The target was a nucleotidyltransferase from Cyclobacteriaceae, or possibly one domain of it. Its site was a largely helical surface near the C-terminal end of the chain shown, mixing aliphatic and charged side chains.

Target sequence: MNFTHPAHQEMLFALIDGQVDFILIGGYAVIYHGYVRTTGDMDVWVKPTNENKEKLLNVFRKLRFDPEGVEIIAKMDFSGVVVFHVGVEPERIDFLSKVQGLNFDEAYNNKASLKVKNFQIPVLRLDDLITNKLLSGRTKDKADVEYLIKINQR

The starting design was an 88-residue helical minibinder: MTAEELENASIVELIQLFLRALREDDDASVDILIDALAAFRARARREGDEANLQVGADVQNYVAAYYGFPLGQTPEEFRRAFREYLRQ

All structures here were predicted, and every binding outcome was inferred from them rather than measured.

At the start, helix 2 of the binder placed Val12 against the target's Gly101, Ile15 against Thr131 and Leu134, and Leu19 against Asp127 and Ile130. Its Gln16 hydrogen-bonded to target Arg125, Asp128 and Thr131. From binder helix 4, Val55 met target Leu135, and Tyr62 lay against Ile130, Val145 and Ile149. Each step made substitutions in the baseline, the best binder design up to that point, and was judged against it.

Step 1 combined Val12Leu with Asp58Met and gave a much poorer predicted binder, so neither was kept. Leu12 still rested on target Gly101, and Met58 in helix 4 settled against target Leu134 and Lys142, which aspartate had only grazed. However, the binder's Gln16 lost its hydrogen bonds to Arg125, Asp128 and Thr131. The added bulk may have shifted helix 2 enough to disturb these distance-sensitive bonds.

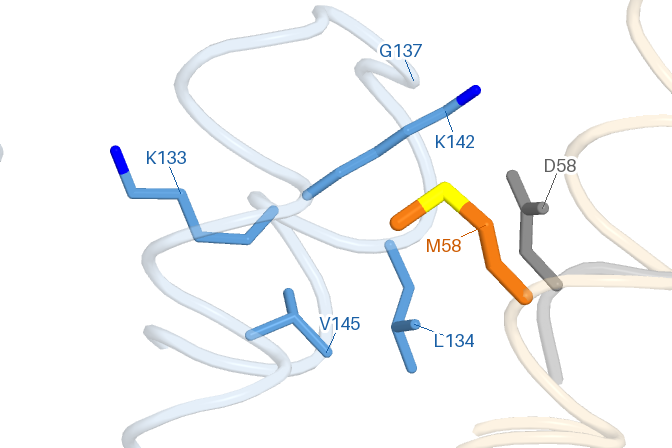
Asp58Met beside target Leu134 and Lys142, with the old side chain in gray, the new one in orange and target residues in blue. These views use one predicted model apiece and draw its polar contacts as dashes; some don't hold up in repeat predictions, and the text doesn't count them.

Step 2, Ile15Tyr with Tyr85Glu, produced a far poorer predicted binder and was dropped. Ile15 had fitted against target Thr131 and Leu134, and Tyr85 in helix 5 had hydrogen-bonded to target Arg154. The variant could not be placed reliably on the target, so its contacts were unknown. A tyrosine ring may have been too large for the isoleucine's place.

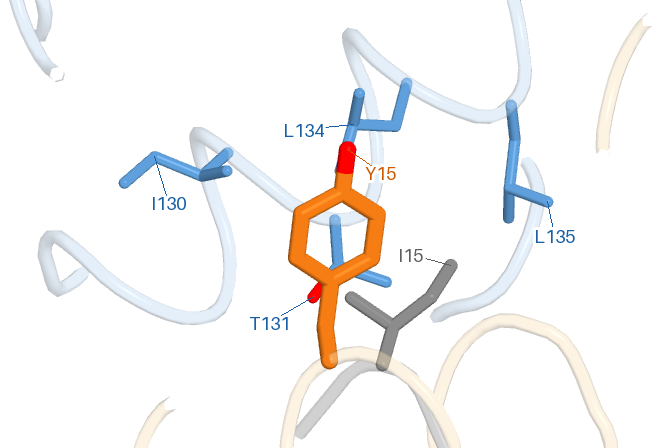
Ile15Tyr laid onto the earlier design's pose, near target Ile130, Thr131, Leu134 and Leu135.

With Leu19Glu and Tyr62His, step 3 yielded a much poorer predicted binder, and the starting design stood. Both original residues had touched target Ile130, with Tyr62 extending over Val145 and Ile149. No dependable binding arrangement emerged. Glutamate would have brought a negative charge close to target Asp127, and histidine would have offered the aliphatic patch a smaller, more polar ring, so either could have contributed.

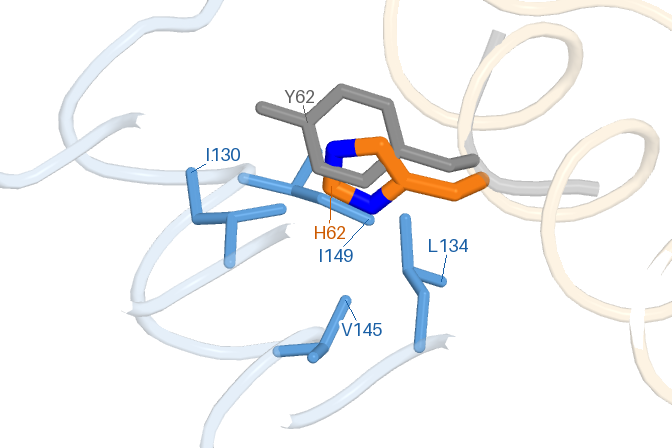
Tyr62His superimposed on the earlier design's pose, with target Ile130, Leu134, Val145 and Ile149.

Step 4 introduced Asp31Leu and Phe69Leu, and the result was a better predicted binder. Neither position 31 in helix 3 nor position 69 in a loop kept up contact with the target, before or after, and the binder's Tyr85 lost its hydrogen bond to target Arg154. The contacts did not explain the gain, though an effect on the binder's own fold was possible. Both substitutions entered the baseline.

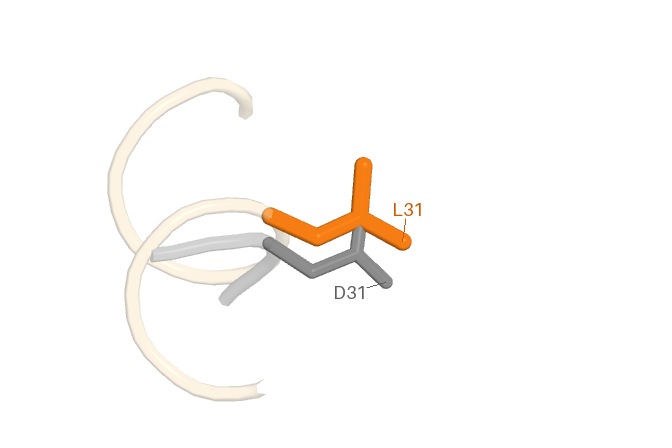
Asp31Leu, with no target residue near enough to be drawn.

Val55Met and Asp58Gly, both in helix 4, made step 5 a far poorer predicted binder than the new baseline and were discarded. In that baseline, Val55 sat against target Leu135 and Asp58 formed a salt bridge with target Lys142. The variant had no trustworthy placement. Glycine removed the charge and may have loosened the helix, while methionine may have been too long for the valine's space.

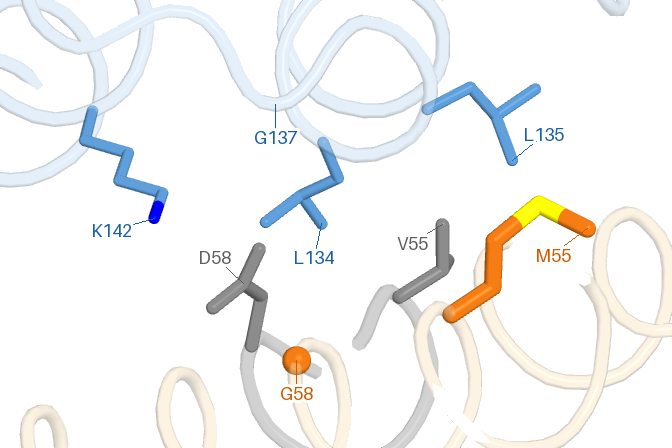
Val55Met and Asp58Gly with target Leu134, Leu135, Gly137 and Lys142.

Step 6 paired Gln16Gly with Leu19Met, giving a poorer predicted binder that was not retained. Met19 preserved the leucine's contacts with target Asp127 and Ile130, but Gly16 had no side chain to reach Arg125, Asp128 or Thr131. Among other shifts, binder Ile15 left target Leu134 and binder Val12 gained target Leu135. Losing the glutamine's hydrogen bonds seemed the likeliest cost, although it was not tested alone.

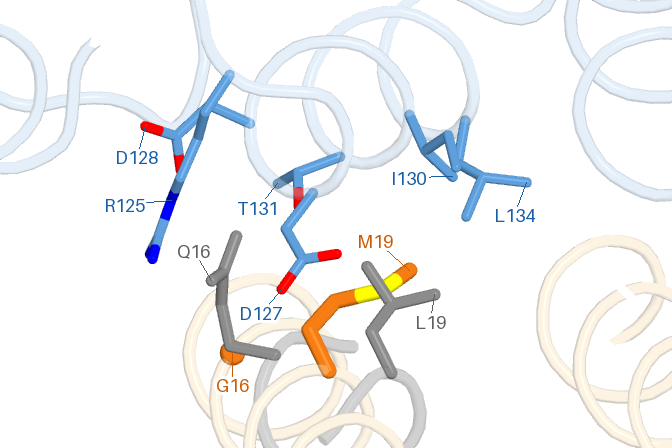
Gln16Gly and Leu19Met facing target Arg125, Asp127, Asp128, Ile130 and Thr131.

In step 7, Gln16Trp and Asp58Trp led to a much poorer predicted binder, and the baseline held. Gln16's hydrogen bonds and Asp58's salt bridge to target Lys142 had relied on modestly sized polar side chains. Bulky, mostly nonpolar indole rings probably could not stand in for them, but the modelled complex was too uncertain to show where either ring went.

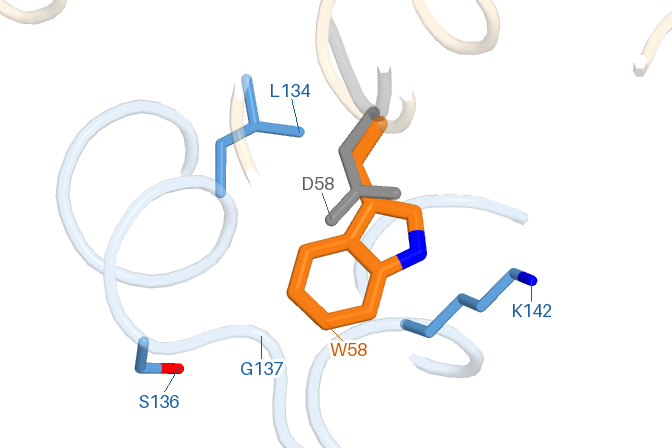
Asp58Trp near target Leu134, Ser136, Gly137 and Lys142.

Step 8 tried Gln16Lys and Asp58Glu; the variant was a poorer predicted binder and was set aside. Glu58 kept the salt bridge with target Lys142 and also lay against that side chain. Lys16 hydrogen-bonded to the backbone of target Gly101 instead of to Arg125, Asp128 and Thr131. A glutamine amide both donates and accepts hydrogen bonds, whereas lysine's amino group only donates, which may have suited this mixed set of partners less well.

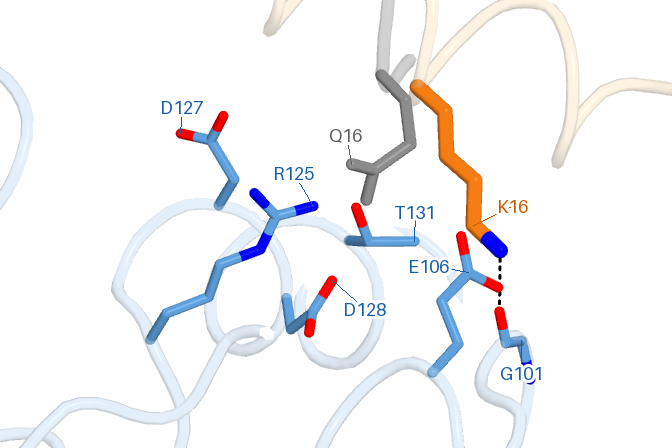
Gln16Lys among target Gly101, Arg125, Asp128 and Thr131.

Gln16Arg and Val55Phe came in step 9, which gave a far poorer predicted binder. Arg16 traded the glutamine's hydrogen bonds for a salt bridge with target Glu106, Phe55 stayed on target Leu135, and binder Tyr85 regained its bond to target Arg154. The new contacts apparently did not make up for the lost network, or the phenyl ring fitted less well than valine. Neither substitution went forward.

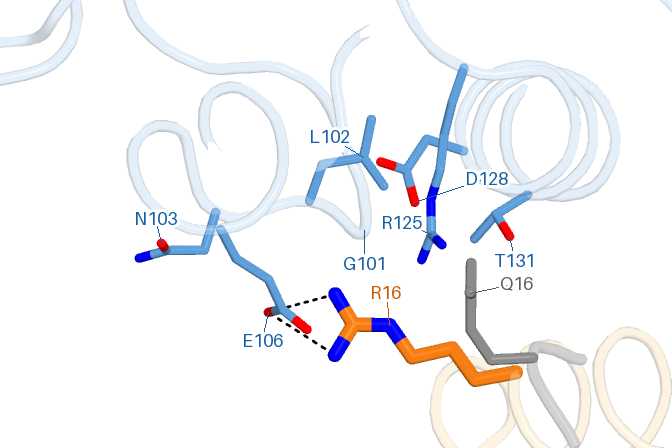
Gln16Arg with target Gly101, Glu106, Arg125, Asp128 and Thr131.

Step 10 made Val12His and Tyr66Ser, resulting in a much poorer predicted binder that was rejected. His12 remained against target Gly101, but binder Gln16 lost its hydrogen bond to target Arg125. In helix 4, Tyr66 had leaned on target Gln153, whereas serine only skimmed Ile149, Gln153 and Arg154. Extra bulk at position 12 and lost aromatic surface at position 66 were both plausible causes.

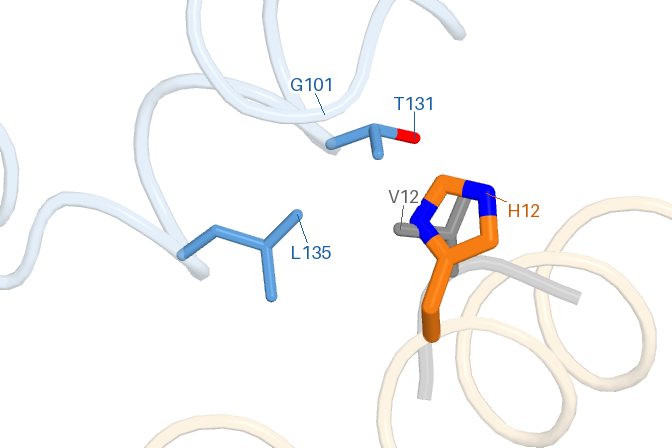
Val12His beside target Gly101, Thr131 and Leu135.

Step 11 put Val59Thr and Ala65Gly into helix 4 and gave a better predicted binder. Thr59 only brushed target Leu134, as valine had, and Gly65 kept the backbone hydrogen bond to target Gln153. Elsewhere, binder Val12 gained contact with target Leu135, and the backbone of binder Tyr66 hydrogen-bonded to that of target Arg154. Removing the alanine methyl may have let the target's tail settle closer, though the substitutions were not tested separately. Both joined the baseline.

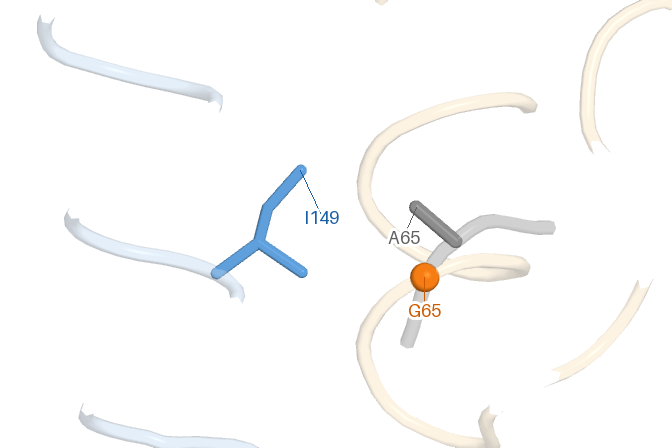
Ala65Gly next to target Ile149.

Step 12 applied Val12Leu and Asp58Met to this updated baseline, and the design became a poorer predicted binder. Met58 lay against target Lys142 and Val145, where aspartate now made only glancing contact with Leu134 and Lys142. Leu12 kept target Gly101 but ceded Leu135 to binder Ile15, and Gln16 lost its bonds to target Arg125 and Thr131. As in step 1, added nonpolar contact seemed not to repay the polar losses, and the pair was dropped.

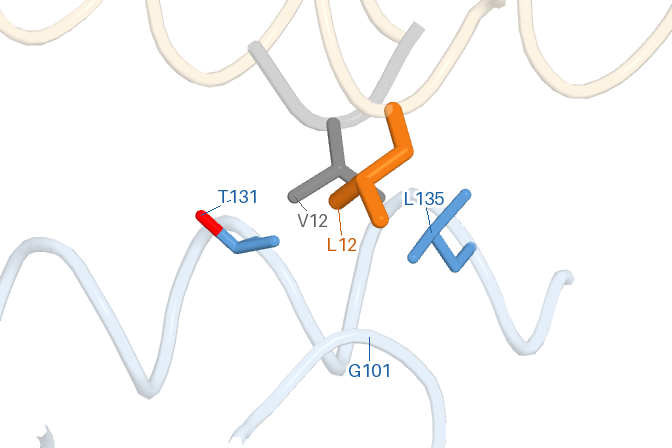
Val12Leu with target Gly101, Thr131 and Leu135.

Val55Ala and Asn61Asp, in step 13, yielded a poorer predicted binder and were not kept. Alanine scarcely reached target Leu135, against which valine had rested, while position 61 in helix 4 stayed at the fringe of target Ile149. Binder Ile11 and Ile15 picked up Leu135, and Tyr62 gained target Leu134, but this rearrangement apparently did not replace the valine's fit.

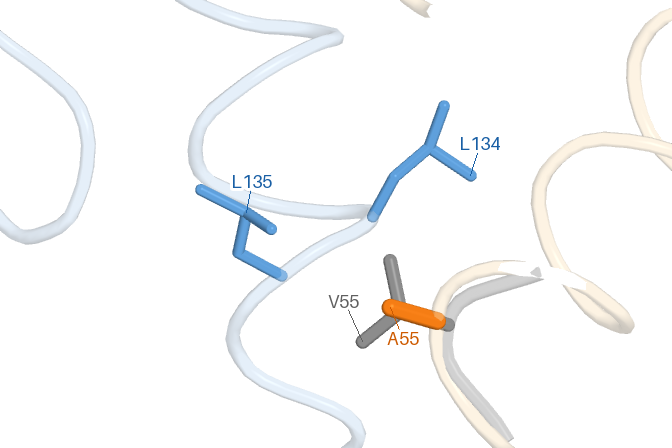
Val55Ala opposite target Leu134 and Leu135.

Step 14 combined Tyr62Trp with Gly68Leu, and the outcome was a far poorer predicted binder, leaving the baseline unchanged. Tyr62 had covered target Ile130, Val145 and Ile149, while Gly68 in the following loop had hardly met target Gln153. The variant's position on the target was unresolved. Tryptophan may have overfilled the patch, or the loop may have needed glycine's backbone freedom.

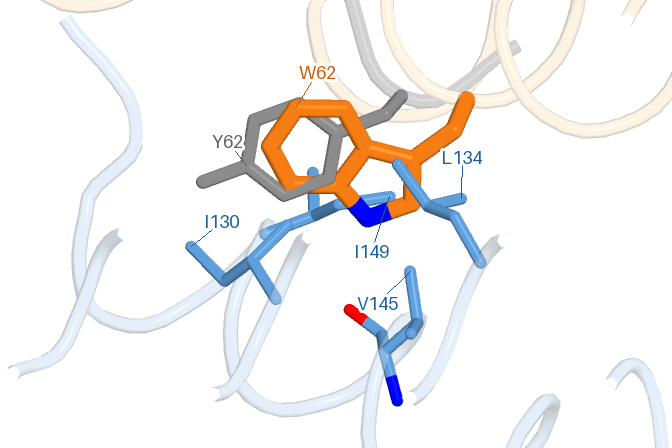
Tyr62Trp overlaid on the earlier design's pose, with target Ile130, Leu134, Val145 and Ile149.

Step 15 brought Val12Leu and Val55Ala together in a poorer predicted binder, which was discarded. Both positions lost target Leu135, although Leu12 kept Gly101, binder Ile15 gained Leu135 and Tyr62 gained Leu134. Binder Gln16 lost its bonds to target Arg125 and Thr131, and Gly65 its bond to target Gln153. Gln16 had lost hydrogen bonds in every variant with a larger residue at position 12, suggesting that bulk there displaced helix 2.

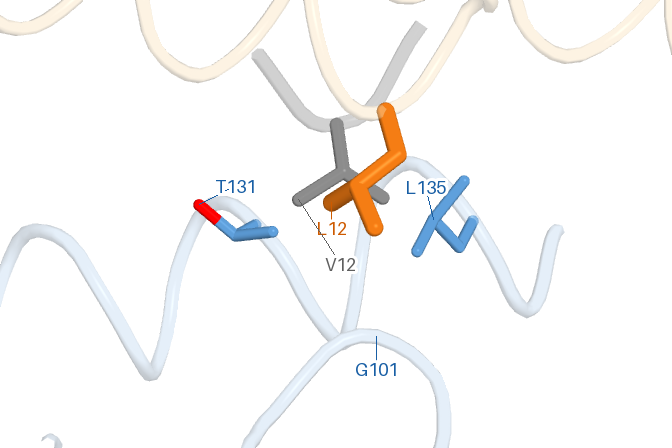
Val12Leu near target Gly101, Thr131 and Leu135.

In step 16, Val55Ala with Ala57Glu gave a poorer predicted binder, and neither was adopted. Position 57 in helix 4 had no lasting target contact with either side chain. Ala55 only grazed target Leu134 and Leu135, and binder Ile11, Ile15 and Tyr62 gained the same contacts as in step 13. The recurrence with a different partner substitution pointed to the shortened side chain at position 55 as the probable cause.

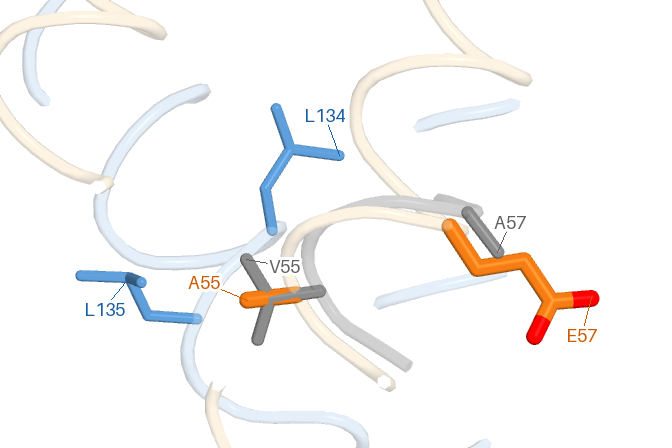
Val55Ala and Ala57Glu with target Leu134 and Leu135.

The best design overall was that of step 11, carrying Asp31Leu, Val59Thr, Ala65Gly and Phe69Leu. It was a far better predicted binder than the starting design, and its interface was modelled with confidence.

Final sequence: MTAEELENASIVELIQLFLRALREDDDASVLILIDALAAFRARARREGDEANLQVGADTQNYVAGYYGLPLGQTPEEFRRAFREYLRQ

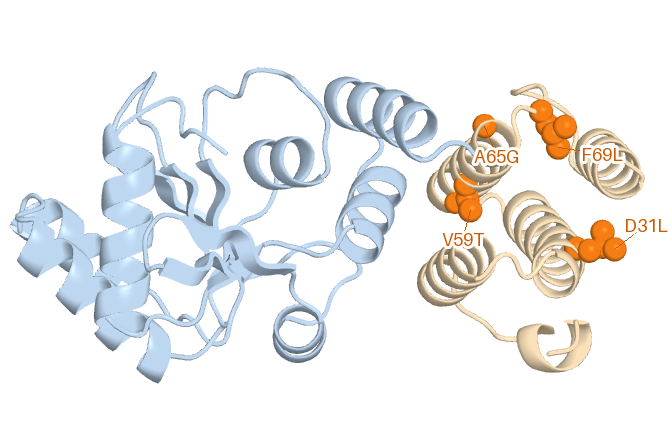
The whole final complex, with the target in pale blue, the binder in pale orange and the side chains that differ from the start as orange spheres.

The predictions favored a binder with compact aliphatic side chains on the target's nonpolar surface: Val12 on Gly101 and Leu135, Ile15 on Thr131 and Leu134, Leu19 on Asp127 and Ile130, and Val55 on Leu135. They favored tyrosine at binder position 62 over target Ile130, Val145 and Ile149, and glutamine at position 16, which in the final design hydrogen-bonded to target Arg125 and Thr131. The target's tail was held by backbone hydrogen bonds from binder Gly65 and Tyr66 and by the rings of Tyr66 and Tyr67. Salt bridges joined binder Arg23 to target Asp127, and binder Asp25 and Asp27 to target Arg154, though these were never varied.

The predictions disfavored designs that enlarged binder position 12 or 15, replaced Gln16 or Tyr62, put an acid at 19, resized Val55 or trimmed Tyr66 to serine. Because substitutions came in pairs, each of these preferences remained an inference. The predicted gains came from changes at the margin of the interface or away from it, with the central side chains left in place.